The starting design is a 123-residue nanobody modelled against a tautomerase family protein from Erwiniaceae. Its CDR2 rests against a helix of the target, while CDR3 spreads across neighbouring loops and both ends of the target chain.

Target sequence: MPFSRIALPVGTTSDFRTSLSEILHLTLVDFFDVPPDDCFQLLDEYAPEQRVFPRHYLGGPRSEGFIWFHITAGRPRSVEQKQQFYHHLAHRLSSELAVRPEDVMVTLSFTQPEDWSFACGNAFHWPAENTL

Starting nanobody: QLQLQESGPGLVKPSETLSLTCTVSGGPLLAIGYQWGWIRQPPGKGLEWIGHINYVRVTNYNPSLENRVTISVDTSKNQFSLKLSSVTAADTAVYYCARFRYVHFWDLIIVYRGQGTLVTVSS

Modelled complex:
Amino acid sequence: MPFSRIALPVGTTSDFRTSLSEILHLTLVDFFDVPPDDCFQLLDEYAPEQRVFPRHYLGGPRSEGFIWFHITAGRPRSVEQKQQFYHHLAHRLSSELAVRPEDVMVTLSFTQPEDWSFACGNAFHWPAENTL
Amino acid sequence: QLQLQESGPGLVKPSETLSLTCTVSGGPLLAIGYQWGWIRQPPGKGLEWIGHINYVRVTNYNPSLENRVTISVDTSKNQFSLKLSSVTAADTAVYYCARFRYVHFWDLIIVYRGQGTLVTVSS
């Protein structure tokens, strides 16, 4: 199960944000083997004065439409899975929503089961008997 | 309903490639959220996951086998396949094809499993 924060500018339409969320989720399903029902997302809208980023750092030029995807996931993914995920996320956002690929930034954090408490102050633990 | 059937040679010589096919009936091979792949059980040992492929052909392999494993899909025949190269006697096992799904965090469960086919690696 990934938990995703999507940092985007204020002023997008509700339809744009809904499509953005769906594209991210389906890309996680397709390339990170995320179960279709596992979706945790916060769409964080920022005013222009709250958004500080370089236009040409290791990519660009970035525009005011810059979007940062901050994804915290459980189990590690391979280098190939990560490369496929970056490629297809940017491509789908471009082809379906006209988001410029230069405006798509992704960071990933992978975790251990003990790093999570899903509710009630309970630690999550791996049930080893049910794992392949 | 959904049925999985393994086919392929039961005897493979050392250093050759083990090749198996799974025929799926009762449902389409390409479905969002499910993975298709292989497990094996060596004589007297537990089940070992080999790998799986999803409907967009993204693969995930057991790291101990990944250099020797290829899983592929033939949608025209509703089949998926296993190739395991450079086999040794240690690869002798009952091989099962399966439909998997991830639940929760990363729990991988078997949703459907074939009957299994014994593959012996012997000179």

Numbering runs sequentially along each chain, with no antibody scheme. Binder I32, N54, Y55, V56 and V58 gather around target V29, D30 and F31. In CDR3, Y102 lies against target D33, P35 and R75, and F105 and W106 occupy a patch that includes target M1, G74, R75 and several aromatic rings. Binder W49, F100, L108 and I110 surround the target's last residue, L132. All structures and all changes in binding described here are computed, and none has been checked by experiment.

## Round 1

The first swaps are N54P + F105N. Binder N54 hydrogen-bonds to the backbone of target D30, and F105 lies against target M1, G74, W116, F118 and F124. The variant ranks worse, so the start remains the parent sequence. Its pose is too uncertain to interpret, although proline cannot donate asparagine's hydrogen bond and asparagine offers less packing surface than phenylalanine.

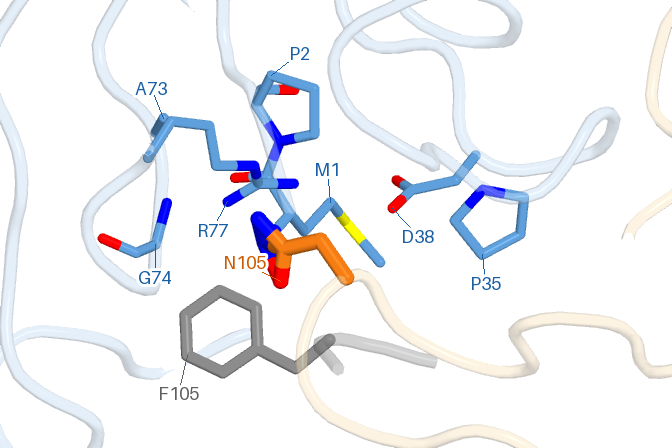
F105N near target M1, G74 and R77, with the old side chain gray, the new one orange and target residues blue. Throughout, dashed lines are the polar contacts of just the one model drawn; some don't hold up in repeat predictions, and the text doesn't count them.

## Round 2

F100L + F105D changes the ring touching target L132 and the ring beside target M1 and G74. The predicted gain is large, and this becomes the parent sequence. Binder L100 still touches L132. D105 forms salt bridges with target R75 and R77 and hydrogen bonds with G74 and R75, while binder W106 adds contacts with target M1 and the T111 backbone. Pairing a carboxylate with these arginines probably explains much of the gain, though neither swap is tested alone.

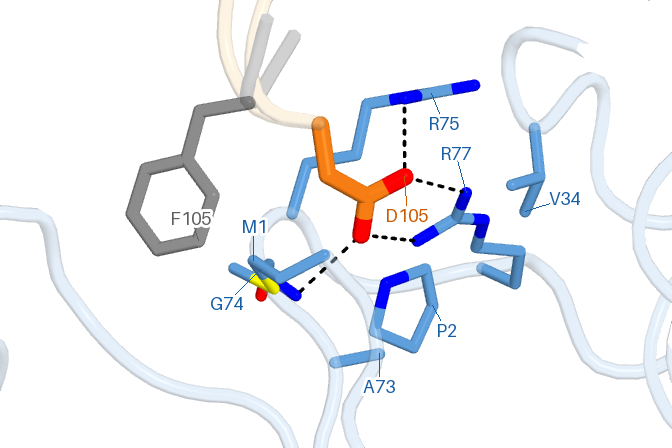
F105D with target M1, P2, G74, R75 and R77.

## Round 3

In Y55H + H104N, the outgoing tyrosine hydrogen-bonds to target D30, and the outgoing histidine rests on target F124 and W126. The pair is predicted to be beneficial and is carried forward. Binder H55 keeps the hydrogen bond and also meets target V29, whereas N104 only grazes its neighbours. The smaller ring at 55 may fit the helix better, but either swap could be responsible.

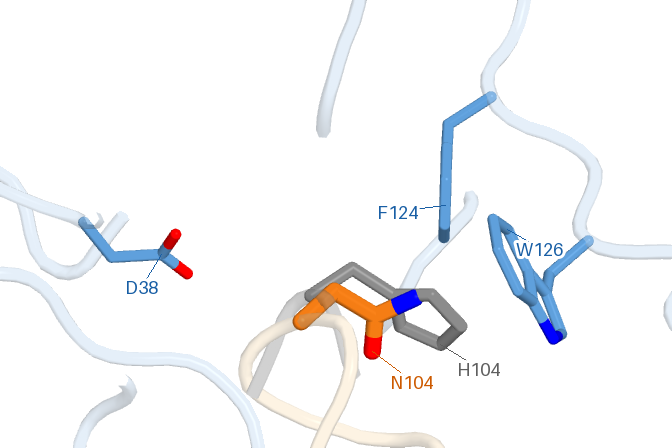
H104N beside target D38, F124 and W126.

## Round 4

Next comes Y102R + I110V. Binder Y102 contacts target D33 and R75, and I110 touches target L132 and shares a backbone hydrogen bond with N130. The modelled interaction gets weaker, and the parent sequence stays. V110 preserves the isoleucine's contacts. R102 forms a salt bridge with target D33 but puts positive charge near R75, a repulsion that may outweigh the attraction. Binder N54 also loses a hydrogen bond to target D33.

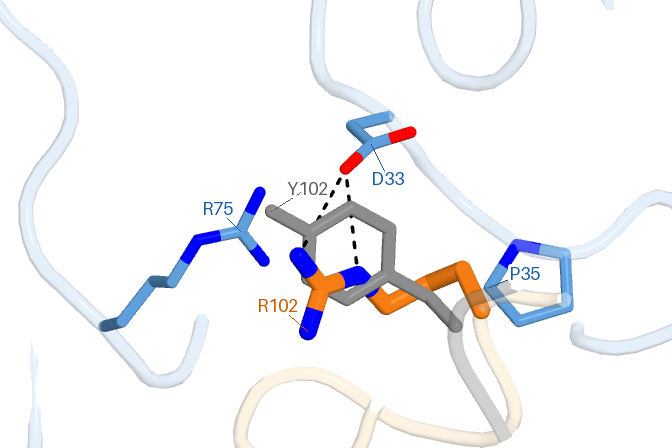
Y102R among target D33, P35 and R75.

## Round 5

W36N + N60A + D107N touches all three CDRs. Binder W36 has no consistent target contact, N60 brushes target Q81, and D107 lies against target W126 and T131. This variant ranks better and becomes the parent sequence. N107 retains only the W126 contact, and the other two positions gain nothing. The contacts do not explain the improvement.

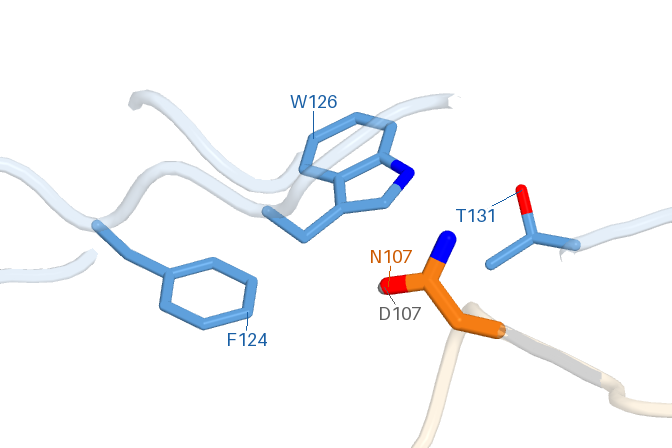
D107N next to target F124, W126 and T131.

## Round 6

H55K + Y102D + N107Y replaces the histidine on target V29 and D30, the tyrosine across target D33, P35 and R75, and the asparagine on target W126. A large predicted loss follows, and the swaps are dropped. K55 loses hold of the helix, while Y107 reaches additional target residues. D102 pairs with target R75 but sits near the like charge of D33, and binder D105 loses its own bridge to R75. The two binder aspartates may be competing for that arginine.

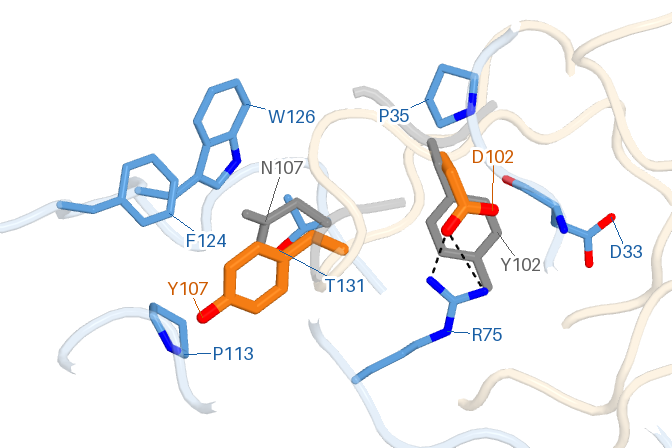
Y102D + N107Y with target D33, R75, P113 and W126.

## Round 7

Before G33V + V58N + I110Y, binder G33 skims target P36, V58 touches target F31, and I110 touches target L132. The combination is predicted to be neutral, leaving the parent sequence unchanged. V33 settles against target P36, N58 stays on F31, and Y110 adds backbone hydrogen bonds with target N130. Binder Q35, however, loses its hydrogen bond to target D33, which may offset the additions.

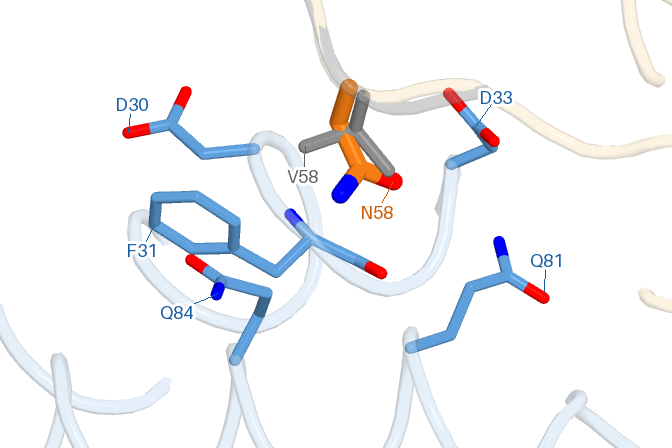
V58N near target D30, F31 and Q81.

## Round 8

I32K + T59Q alters two marginal contacts, with I32 just reaching target V29 and P36 and T59 just reaching target Q81. The variant ranks about the same and is not kept. K32 leans on target V29, and Q59 remains peripheral. These rim positions probably leave room for polar groups to face solvent.

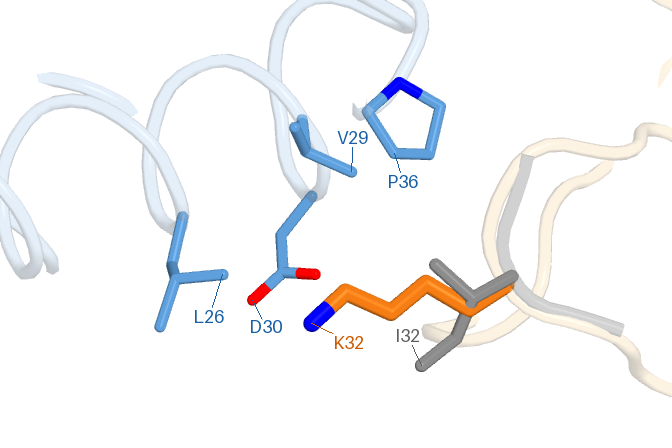
I32K beside target V29, D30 and P36.

## Round 9

In A31I + N107H, the binder alanine has no lasting contact and the asparagine rests on target W126. By the model, the variant is about as likely to bind as the parent sequence, which stays. I31 remains off the interface, and H107 touches target F124 as well as W126. That extra contact appears to be worth little.

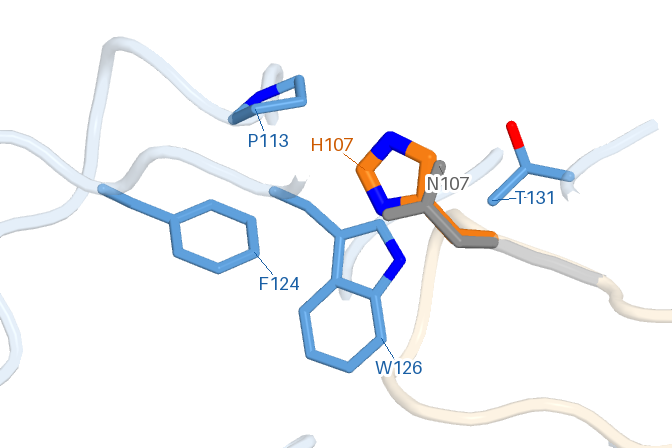
N107H with target P113, F124 and W126.

## Round 10

The swaps are N54H + V58L + Y102W. Binder N54 hydrogen-bonds to target D33 and the D30 backbone, V58 touches target F31, and Y102 spans target D33, P35 and R75. The result ranks far worse and is set aside. All three larger side chains keep those partners, but binder Q35 loses its contact with target D33. Crowding around that aspartate is plausible, although the contacts alone hardly account for so large a drop.

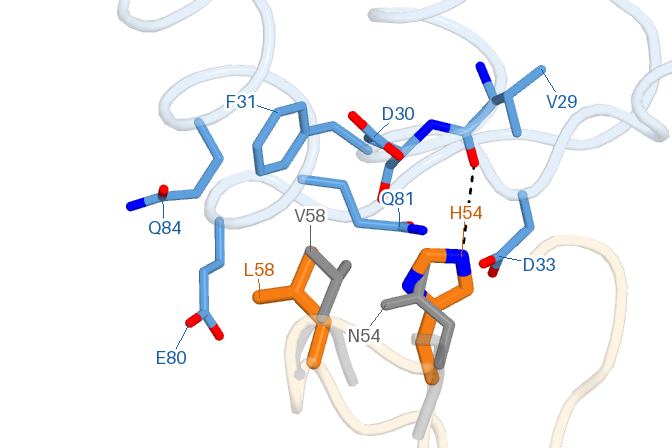
N54H + V58L near target V29, D30, F31, D33 and E80.

## Round 11

N54R + I109A exchanges the asparagine bonded to target D30 and D33 and the isoleucine lying on target T131. The pair is predicted to be strongly deleterious and is not retained. R54 makes a salt bridge with target D33, but its backbone partner shifts from D30 to V29. A109 scarcely reaches the target. A favorable charge apparently cannot make up for the altered geometry at 54, the lost packing at 109, or both.

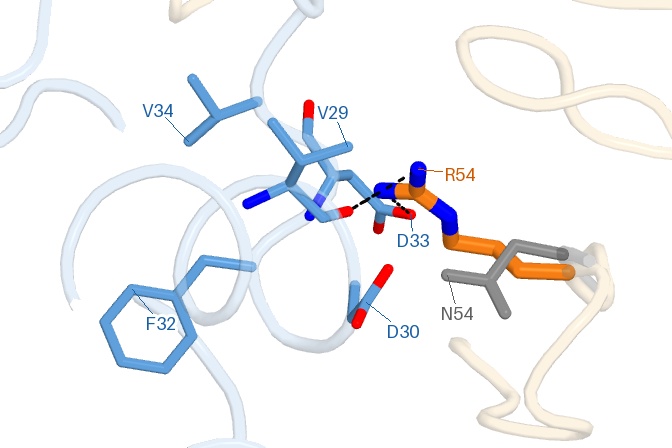
N54R alongside target V29, D30 and D33.

## Round 12

G33S + N54F changes the same asparagine, together with the glycine that brushes target P36. The modelled interaction gets much weaker, so the parent sequence stands. Binder S33 stays marginal, while F54 lies against target F31 and D33 without either of the asparagine's hydrogen bonds. Since histidine and arginine also appear in losing variants despite making polar contacts, position 54 probably needs small size as well as polarity.

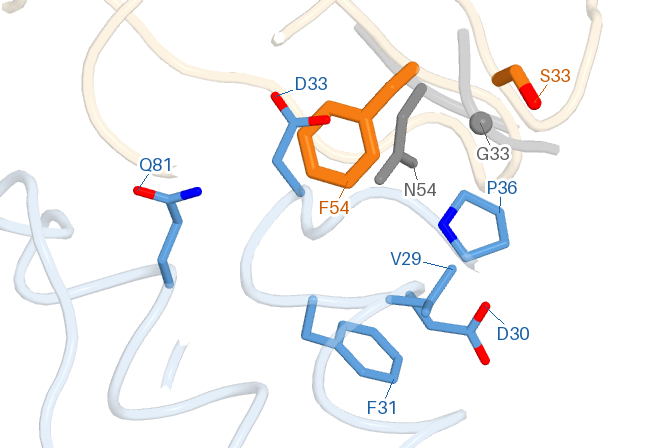
G33S + N54F with target D30, F31, D33 and P36.

## Round 13

Y102A + L108V shortens the side chain across target D33, P35 and R75 and one that packs against target L132. This brings a predicted loss, and neither swap is kept. A102 reaches only target P35. V108 keeps a backbone hydrogen bond with L132 but no longer packs against it. Reduced surface contact at either site could be the cause.

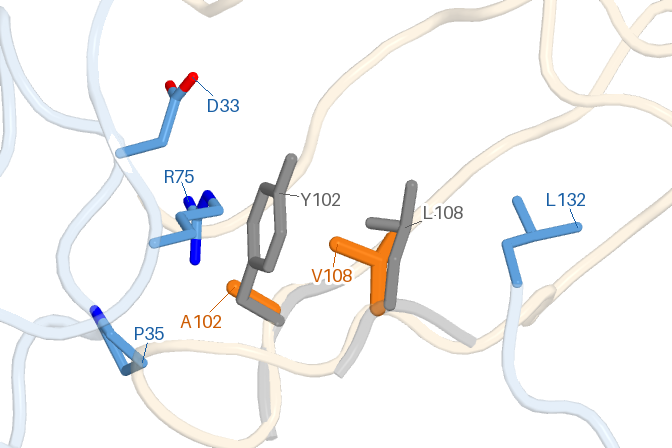
Y102A + L108V with target D33, P35, R75 and L132.

## Round 14

In V58A + W106P, the binder valine touches target F31. The tryptophan nestles among target M1, G74, R75, Q112, P113, W116, F118 and F124, and hydrogen-bonds to the T111 backbone. The variant is less likely to bind, by the model, and is discarded. A58 still meets target F31, but P106 touches only M1, R75 and W126. Binder D105 also loses a backbone hydrogen bond with target R75, suggesting that proline both vacates the pocket and bends the loop.

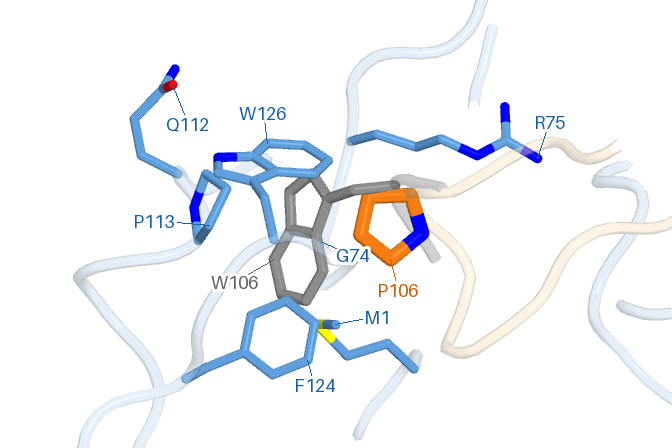
W106P among target M1, R75, P113, F124 and W126.

## Round 15

H55L + Y102K replaces the histidine bonded to target D30 and the tyrosine over target D33, P35 and R75. It ranks far below the parent sequence, which is retained. L55 has no stable contact, and K102 brings positive charge close to target R75. Binder N54 and D105 each lose a hydrogen bond too, although D105 gains another. Lost polar contacts and repulsion may both contribute.

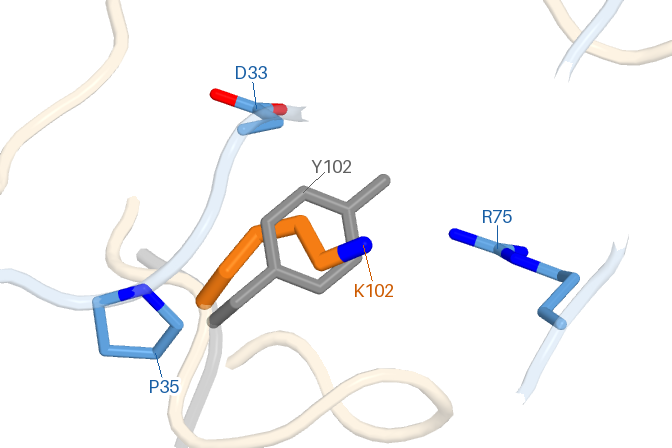
Y102K near target D33, P35 and R75.

## Round 16

Y102P + D105N + N107S falls wholly within CDR3, where Y102 covers target D33, P35 and R75, D105 bridges target R75 and R77, and N107 touches target W126. The predicted loss is large, and the parent sequence carries on. N105 stays by target M1 and G74 but forms no salt bridges, P102 no longer reaches R75, and S107 adds target T131. This fits an important role for the charge at 105, though the proline could also be costly.

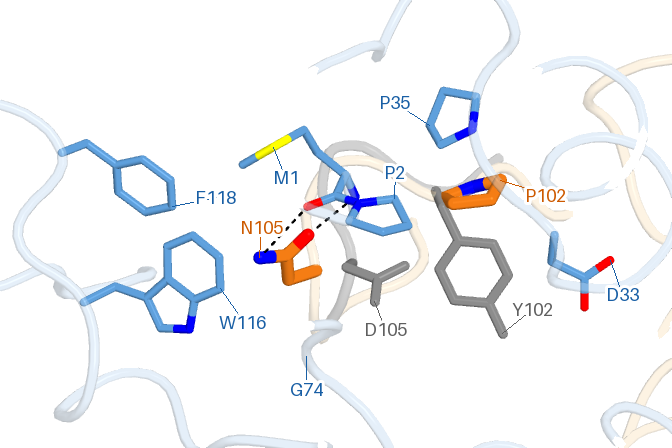
Y102P + D105N with target M1, D33, P35 and G74.

## Round 17

Y102F + I109V + I110P changes the same tyrosine and the isoleucines on target T131 and L132. The modelled interaction is essentially unchanged, and the swaps are not adopted. F102 still lies on target D33 and R75, while V109 and P110 keep their predecessors' partners. The tyrosine's ring therefore seems to matter more than its hydroxyl.

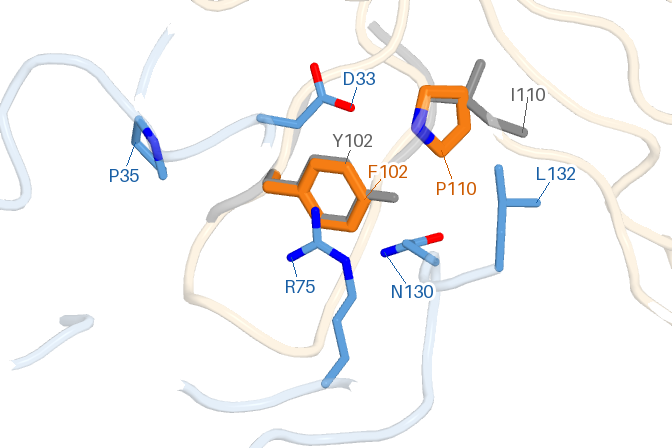
Y102F + I110P with target D33, R75, N130 and L132.

## The best design and what the target favors

The best design is the parent sequence from round 5, which ranks far better than the start. It carries W36N + Y55H + N60A + F100L + H104N + F105D + D107N.

Final nanobody: QLQLQESGPGLVKPSETLSLTCTVSGGPLLAIGYQNGWIRQPPGKGLEWIGHINHVRVTAYNPSLENRVTISVDTSKNQFSLKLSSVTAADTAVYYCARLRYVNDWNLIIVYRGQGTLVTVSS

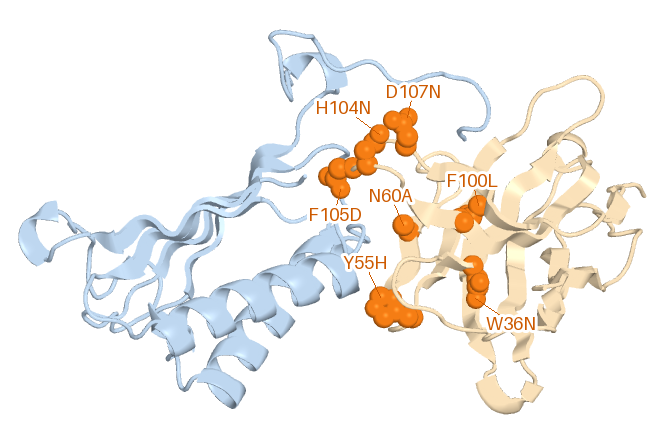
The whole final complex, with the target pale blue, the binder pale orange and side chains that differ from the start as orange spheres.

Because every round combines swaps, preferences at single positions remain inferences. The predictions favor a CDR3 anchored by aspartate at 105, paired with target R75 and R77, and tryptophan at 106, filling the pocket lined by target P113, W116, F118 and F124. At binder 102 they favor an uncharged ring, tyrosine or phenylalanine. That position lies between target D33 and R75, so a charge of either sign meets a like charge.

Along the target helix, the predictions favor a compact asparagine at 54, bonded to target D30 and D33, and a hydrogen-bonding ring such as histidine at 55. Target L132 is best served by a nonpolar cradle of binder I39, W49, L108 and I110. Binder positions 31, 32, 59, 107 and 110 appear to allow some variety.

The predictions argue against charge, alanine or proline at 102, bulky residues or proline at 54, lysine or leucine at 55, neutralizing 105, and shrinking 106 or 108. Extra contacts at the rim bring little predicted benefit, and a new salt bridge appears useful only where the neighbouring charges and geometry suit it.